Design review of an antibody Fv against a Sphingomonas antitoxin-domain protein

The starting design is an antibody Fv modelled against the antitoxin Xre/MbcA/ParS-like toxin-binding domain-containing protein from Sphingomonas. It sits across two neighbouring patches: a short turn with its flanking helices, and the end of the last helix with the tail that follows.

Target sequence: MPADSAERQGRVTTLAWRLLGGRDEAMAFLNNHDEMLGGRPLDLAVASVEGCEAVERAIAAKAVA

Starting design: VH: QVQLQQSGPRLVRPSQTLSLTCAISGDSITSSGAKWSWIRQSPSRGLEWLGRTTLSDGWQNDYAVSVKSRITVNPDTSRNQFTLQLNSVTPEDTALYYCARTTIPVRSTDEKKSYWGQGTLVTVSS VL: QSALTQPASVSGSPGQSITISCTGTSSDIGRYDAVSWYQQHPDKAPKVLLYEVSKRTSGVSSRFSGSKSGNTASLTISGLQAEDQADYHCSSLTSNLEWVFGGGTKLTVL

Folding the sequences together gives this model.
Amino acid sequence: MPADSAERQGRVTTLAWRLLGGRDEAMAFLNNHDEMLGGRPLDLAVASVEGCEAVERAIAAKAVA
Amino acid sequence: QVQLQQSGPRLVRPSQTLSLTCAISGDSITSSGAKWSWIRQSPSRGLEWLGRTTLSDGWQNDYAVSVKSRITVNPDTSRNQFTLQLNSVTPEDTALYYCARTTIPVRSTDEKKSYWGQGTLVTVSS
Amino acid sequence: QSALTQPASVSGSPGQSITISCTGTSSDIGRYDAVSWYQQHPDKAPKVLLYEVSKRTSGVSSRFSGSKSGNTASLTISGLQAEDQADYHCSSLTSNLEWVFGGGTKLTVL
């Protein structure tokens, strides 16, 4: 796996874990098709910088105080 | 139905530790997806998020930078409650303190839910 | 000091529409779509009206709507009613992954 794709994968995984309430919630989001994003979030983040930024915004939008 | 009941002293002297308890009924503190938070409100600063605890791979705490050196949020699973400790208080810590439980909507059809305690007015004064 | 700027007060007559602004920076409102709006009646805890900029929580009237453009989020209340008289607060996630609130807006229904 290219280093930049691996870094993007690590970024969204860490962000999801911090913001979505734990491991199970993070994995559920990252691994399931998301209608608004148009794909599996983890695949989108690995595929491009733009995909990664879109996934990060989607994670943050679900976050709660 | 989830309810949060707060308790703790209403007057604390400067330099002491402010300690508040939030007891949970109708839900477990270990409930998946829940975040257990403390928020305070004062006339001069409005609402302030202080921090939270979440059960994920162990208990994970997140604190606001402004209080991070003085704050601790402790879960207590045996009593189904969580506490706020704020050390070295000053009169600027005078506020109405709320505990809250928030659930993260994971699926597109899920809904954000938020439950708040009744509030505890804490005065920091000599 | 509040990180997000709201007007201190707004007023409207029954049946009118009003809008409350919430202005932040590119590091909060402009960074993420994690904007929430809270309604607070006197002596009560805040209640979440909207989250994720524009999504209503269960039981919240469609008279309440939310949007954002750039670094400014907006809450619009249409068909204003007497019970809408309350304080309104916005919040946002920041790039430091902290939560910040606006200073609050007192809505008076005349």
């Amino acid at each position: 796996m290219p280093a930049d794709s691996a870094e993007r994968q690590g970024r969204v995984t860490t962000l999801a874990w911090r913001l979505l309430g734990g491991r199970d919630e993070a994995m559920a989001f990252l691994n399931n098709h998301d209608e608004m994003l148009g794909g599996r979030p983890l695949d989108l983040a690995v595929a491009s910088v733009e995909g990664c930024e879109a996934v990060e915004r989607a994670i943050a939008a679900k976050a709660v105080a | 139905q989830v309810q949060l009941q707060q308790s703790g002293p209403r007057l604390v002297r400067p330099s002491q530790t402010l300690s508040l308890t939030c007891a949970i009924s109708g839900d477990s503190i270990t409930s998946s997806g829940a975040k257990w938070s403390w928020i305070r409100q004062s006339p001069s600063r409005g609402l302030e998020w202080l921090g939270r605890t979440t059960l994920s791979d162990g208990w994970q705490n997140d604190y606001a930078v402004s209080v991070k050196s003085r704050i601790t949020v402790n879960p207590d699973t045996s009593r189904n409650q969580f506490t706020l400790q704020l050390n070295s208080v000053t009169p600027e810590d005078t506020a109405l303190y709320y505990c809250a439980r928030t659930t993260i909507p994971v699926r597109s059809t899920d809904e954000k839910k938020s439950y708040w305690g009744q509030g505890t007015l804490v005065t920091v004064s000599s | 000091q509040s990180a997000l700027t709201q007007p201190a007060s707004v007023s409207g007559s029954p049946g009118q529409s009003i809008t409350i602004s919430c202005t932040g920076t590119s590091s909060d409102i402009g960074r993420y779509d994690a904007v929430s709006w809270y309604q607070q009646h006197p002596d009560k805890a805040p209640k979440v009206l909207l989250y994720e900029v524009s999504k209503r929580t269960s039981g919240v009237s469609s008279r309440f709507s939310g949007s954002k453009s750039g670094n400014t989020a907006s809450l619009t209340i249409s068909g204003l009613q007497a019970e809408d008289q309350a304080d309104y607060h916005c919040s946002s996630l920041t790039s430091n992954l902290e939560w910040v609130f606006g200073g609050g807006t007192k809505l008076t229904v005349l």

Numbering runs sequentially along each chain, and binder residues are marked heavy or light. All structures and outcomes here come from computation, not from laboratory measurement.

Around the turn, heavy Thr54 and Ser56 lie against target Gly21 and Gly22, heavy Ser32 hydrogen-bonds to target Glu25, and heavy Asp62 forms a salt bridge with target Arg18. Light Leu93 and Leu97 cover nearby helical surface. The target's tail, Ala63 to Ala65, rests against light Trp99, with heavy Trp49, Thr102 and Lys112 around it.

The first candidate combines heavy S56R in CDR-H2 with light L93K in CDR-L3. The serine touches target Gly22, and the leucine bridges target Leu19 and Ala60. The pair is predicted to bind worse than the start and is dropped. No reliable pose emerges. Long, charged side chains may suit these largely nonpolar spots poorly, but neither substitution can be singled out.

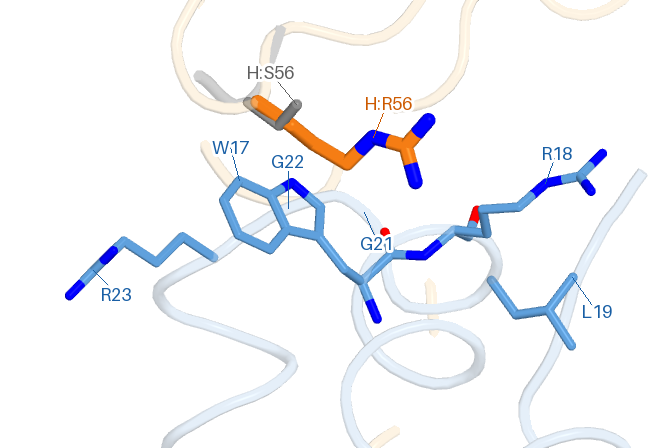
Heavy S56R is laid onto the earlier design's pose near target Trp17, Gly21, Gly22 and Arg23, with the old side chain gray, the new one orange and target residues blue. These views use one predicted model apiece and draw its polar contacts as dashes; the discussion ignores those that don't recur across predictions.

Heavy L55Y changes a CDR-H2 leucine that only grazes target Gly21. Predicted binding is essentially unchanged, and the starting design stays. The tyrosine is just as marginal a contact, so the position probably lies too far out for a ring to add much.

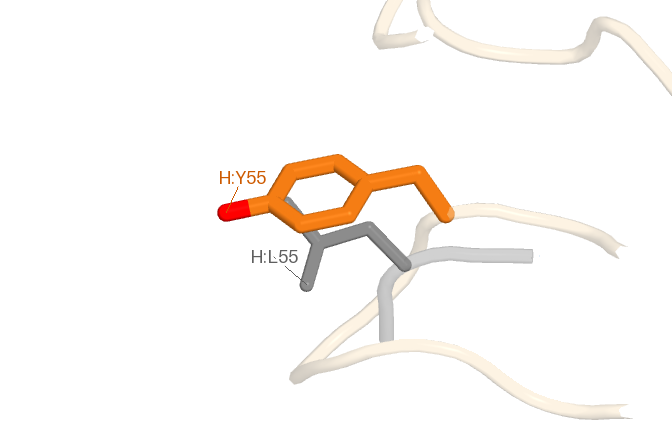
Heavy L55Y is shown with no target residue near enough to draw.

Heavy I104V trims a CDR-H3 isoleucine that contacts target Leu20 and Lys62. Predicted affinity stays about level, and the substitution is not adopted. Valine keeps target Leu20 but loses Lys62, while heavy Lys35 gains a hydrogen bond to the backbone of target Leu20. The loss and gain may offset each other.

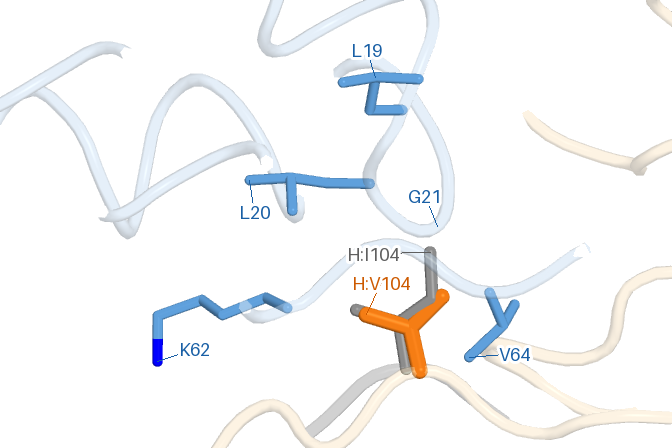
Heavy I104V appears beside target Leu20, Lys62 and Val64.

Light W99F replaces the CDR-L3 tryptophan lying against target Ala63, Val64 and Ala65. The modelled interaction gets stronger, making this the best design so far. Phenylalanine holds the same residues, while heavy Val106 now reaches target Phe29 and light Leu93 reaches target Ala63. A smaller ring may let the tail settle closer while still offering it a flat, nonpolar face.

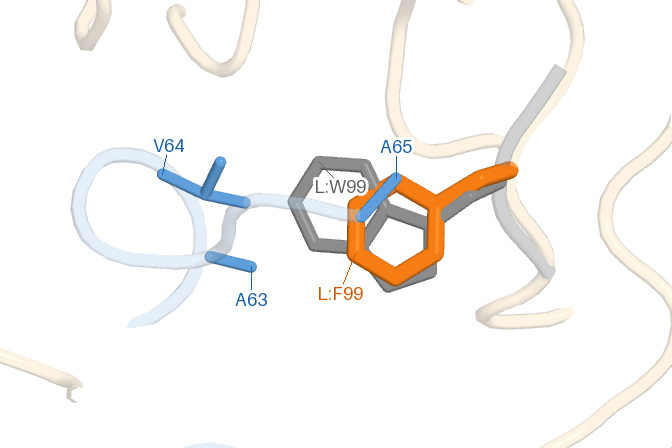
Light W99F is shown with target Ala63, Val64 and Ala65.

In CDR-L1, light Y32I exchanges the tyrosine resting on target Ala60. Predicted affinity is lower, so the tyrosine stays. Isoleucine still meets that alanine, and light Glu52 gains a salt bridge to target Lys62, but light Leu93 loses target Ala63. The branched side chain may seat the helix end less well than a broad ring does.

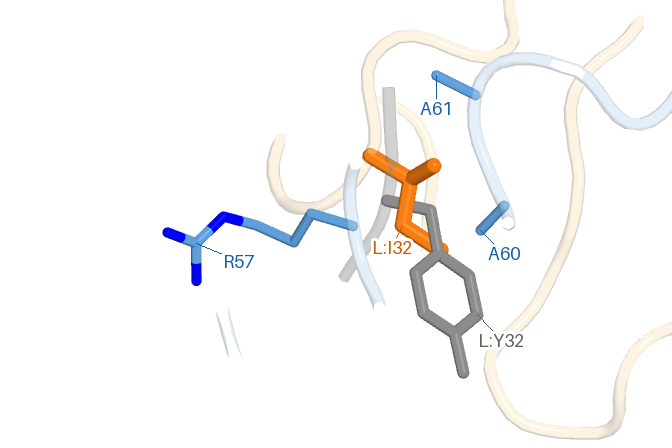
Light Y32I is drawn with target Arg57, Ala60 and Ala61.

Light F99M puts a flexible side chain in place of the ring against target Ala63, Val64 and Ala65. This candidate is predicted to bind far worse and is set aside. Its pose is too uncertain to read. Since methionine is also nonpolar, the position seems to need the shape and rigidity of a ring.

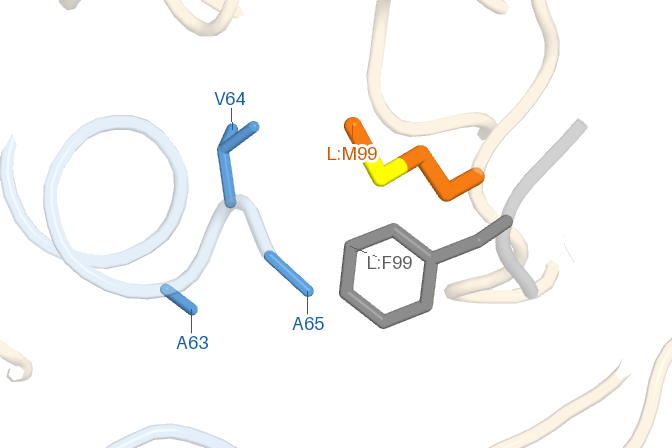
Light F99M is shown beside target Ala63, Val64 and Ala65.

Heavy G33L adds a side chain to a CDR-H1 glycine whose backbone hydrogen-bonds to target Glu25. It makes little difference to predicted binding, and glycine is retained. Leucine leans on the glutamate in place of that bond, and heavy Val106 loses target Phe29. The added packing probably just makes up for what is lost.

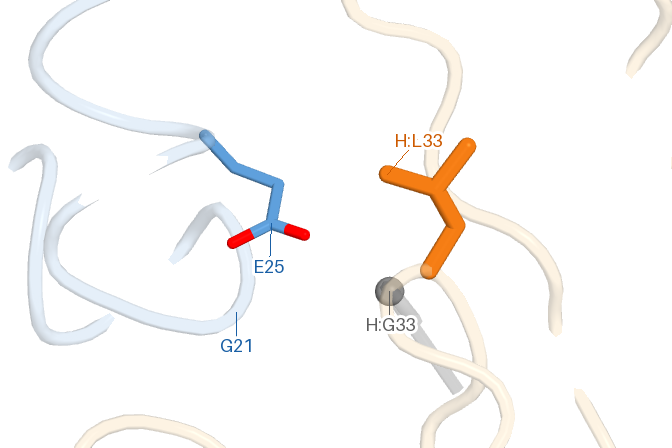
Heavy G33L appears with target Gly21 and Glu25.

The next candidate pairs heavy I104V with light E52M in CDR-L2. The isoleucine contacts target Leu20 and Lys62, and the glutamate lies against target Ala61. Together they are predicted to strengthen binding, and both join light W99F in the best design so far. Valine touches target Leu20 and Gly21, and methionine keeps target Ala61. Heavy Ser37 and Trp49 gain hydrogen bonds to the backbone of target Ala65 as heavy Thr102 loses its own, and heavy Lys35 meets target Val64. Some packing on target Trp17 and Gly21 is lost elsewhere. Methionine plausibly suits an alanine neighbour better than a charged group does. The valine alone is neutral in the starting design, which points toward the methionine without isolating it.

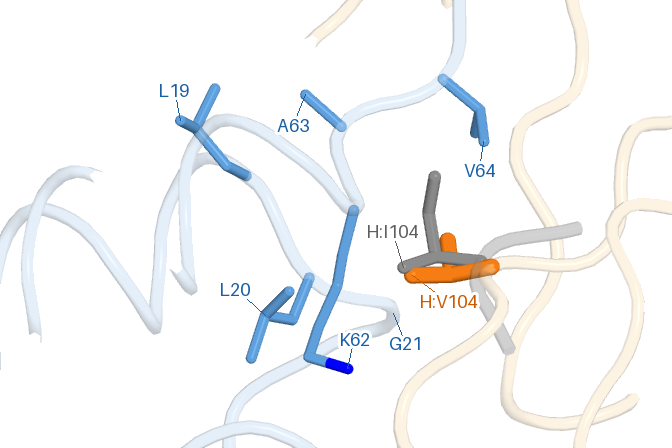
Heavy I104V is shown among target Leu20, Gly21, Lys62 and Val64.

Light F99G removes the side chain supporting target Ala63, Val64 and Ala65. Predicted binding is greatly reduced, and phenylalanine stays. Glycine makes no consistent contact, and heavy Lys35 and Arg52 lose their hydrogen bonds to the backbone of target Leu20 and Arg18, respectively. The ring therefore seems to help position the target against both chains.

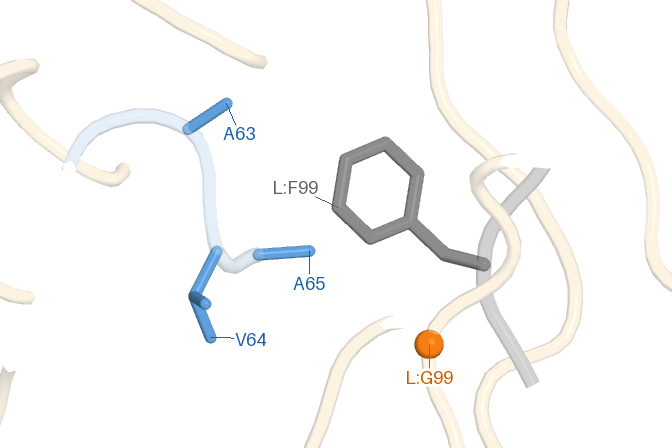
Light F99G is drawn with target Ala63, Val64 and Ala65.

Light L97N swaps the CDR-L3 leucine covering target Leu15 and Arg18 for a polar residue of similar size. The modelled interaction gets much weaker, so the leucine is kept. Asparagine only brushes target Arg18 and Leu19, and the same hydrogen bonds from heavy Lys35 and Arg52 disappear. An amide is probably a poor partner for a leucine and the nonpolar stem of an arginine.

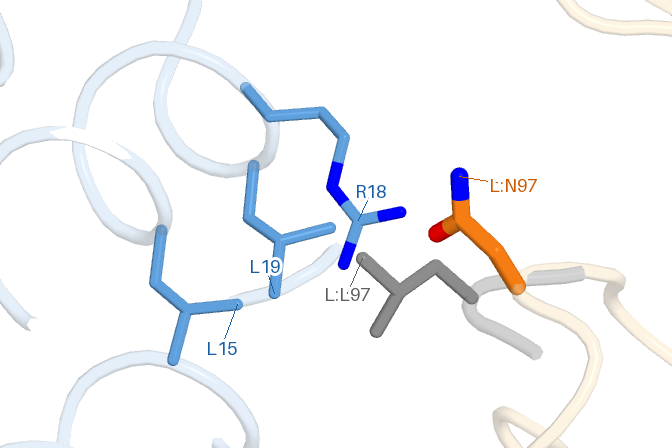
Light L97N appears beside target Leu15, Arg18 and Leu19.

Light F99M is now tried with heavy Val104 and light Met52 in place, where the phenylalanine still contacts target Ala63 through Ala65. Predicted affinity is far lower, and the candidate is dropped. Again there is no dependable pose, suggesting that the preference for a ring holds in both backgrounds.

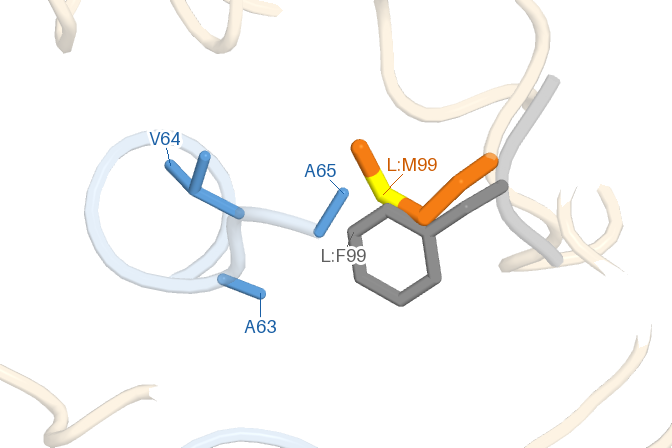
Light F99M is pictured with target Ala63, Val64 and Ala65.

Heavy S37I in CDR-H1 comes together with heavy P105Y in CDR-H3. The serine hydrogen-bonds to the backbone of target Ala65, while the proline touches target Lys62 and bonds to it through the main chain. The pair is predicted to weaken binding sharply and is not kept. Isoleucine contacts target Ala65 without the hydrogen bond, heavy Trp49 loses its bond there too, and tyrosine scarcely reaches target Lys62. Losing the serine hydroxyl, the proline's restraint on the loop, or both could be responsible.

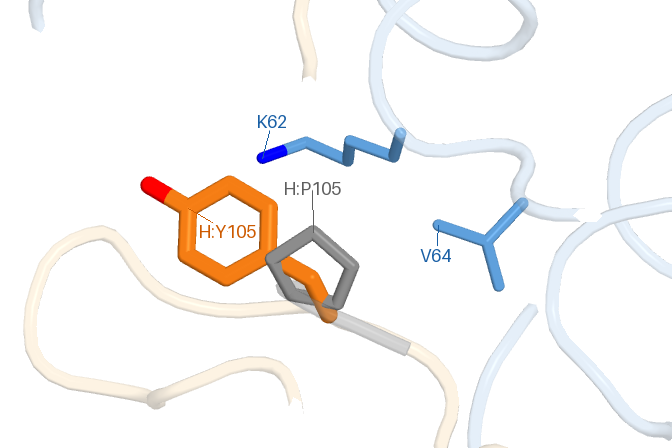
Heavy P105Y is shown with target Lys62 and Val64.

Another candidate joins heavy V106R with light L93V. The CDR-H3 valine lies against target Glu25 and makes a backbone hydrogen bond to target Lys62, while the leucine contacts target Ala60 and Ala63. It is predicted to bind much worse, and neither substitution is carried forward. Arginine forms no salt bridge with target Glu25 and only skims Lys62, and the new valine has little contact with target Leu19, Ala60 or Ala63. Both sites appear to lose close packing, though their effects cannot be separated.

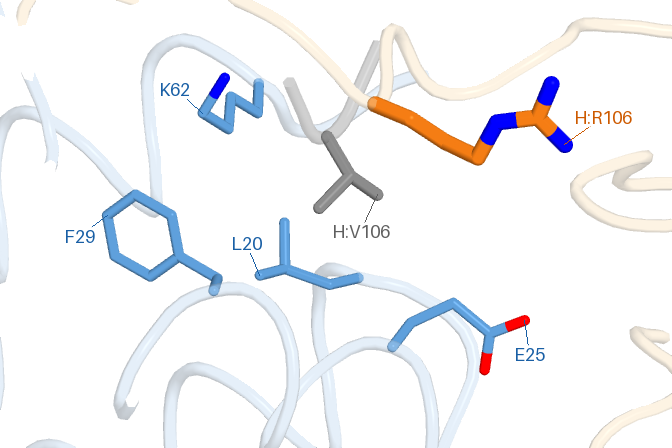
Heavy V106R is drawn with target Leu20, Glu25, Phe29 and Lys62.

Light A34Y enlarges a CDR-L1 alanine in faint contact with target Ala60 and Ala61. The modelled interaction becomes far weaker, and alanine remains. No trustworthy pose is available, but a likely explanation is that a tyrosine has no room so close to the helix.

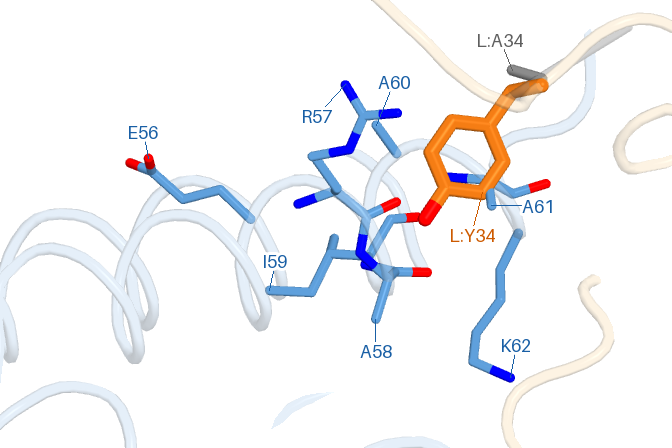
Light A34Y is laid onto the earlier design's pose beside target Glu56 through Lys62.

Heavy K112L replaces a CDR-H3 lysine that lies against target Val64. Predicted binding is improved, and the substitution is kept. Leucine holds that contact, and light Tyr51 joins it. Heavy Thr54 regains target Gly21, and heavy Thr102 takes over from heavy Ser37 in bonding to the backbone of target Ala65. Heavy Lys35 loses its contacts with target Leu20 and Val64. The gain probably comes from surrounding a hydrophobic valine without having to accommodate the lysine's charge.

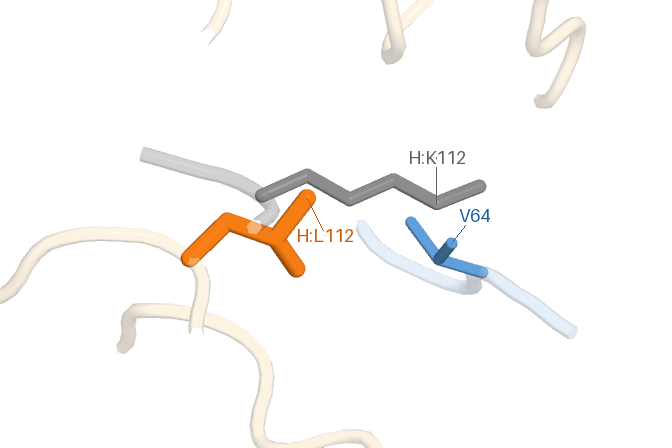
Heavy K112L appears next to target Val64.

The best design overall carries heavy I104V and K112L with light E52M and W99F. It is predicted to bind far better than the start, and its interface is modelled with confidence.

Final design: VH: QVQLQQSGPRLVRPSQTLSLTCAISGDSITSSGAKWSWIRQSPSRGLEWLGRTTLSDGWQNDYAVSVKSRITVNPDTSRNQFTLQLNSVTPEDTALYYCARTTVPVRSTDELKSYWGQGTLVTVSS VL: QSALTQPASVSGSPGQSITISCTGTSSDIGRYDAVSWYQQHPDKAPKVLLYMVSKRTSGVSSRFSGSKSGNTASLTISGLQAEDQADYHCSSLTSNLEFVFGGGTKLTVL

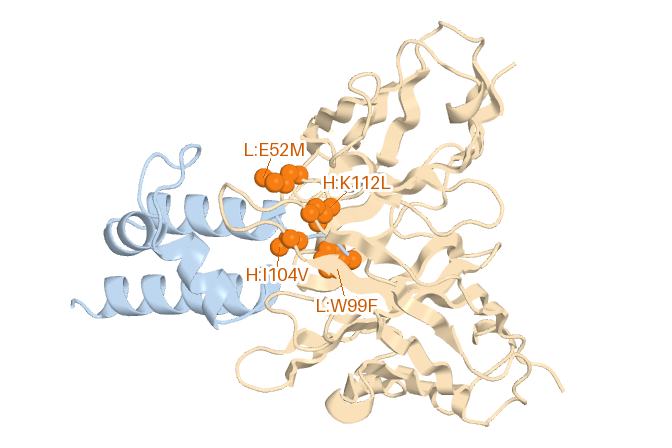
The whole final complex shows the target in pale blue and the binder in pale orange, with side chains that differ from the start as orange spheres.

The predictions favor a close, nonpolar fit around target Ala60 through Ala65. Light position 99 needs an aromatic ring, with phenylalanine ahead of tryptophan, and heavy 112 does better with leucine than lysine. Tyrosine suits light 32, and a small side chain suits light 34. Light Met52 and heavy Val104 are supported as a pair. On the other patch, light Leu97 should stay against target Leu15 and Arg18. Polar contacts border this area, with heavy Asp62, Asp57 and Ser32 meeting target Arg18, Arg23 and Glu25, though no candidate tests them.

The predictions also favor keeping light Leu93 and heavy Ser37, Ser56, Pro105 and Val106, on evidence from paired substitutions only. Extra bulk at heavy 33 or 55 brings no predicted benefit. The clearest things to avoid are losing the ring at light 99, making light 97 polar and crowding the helix at light 34.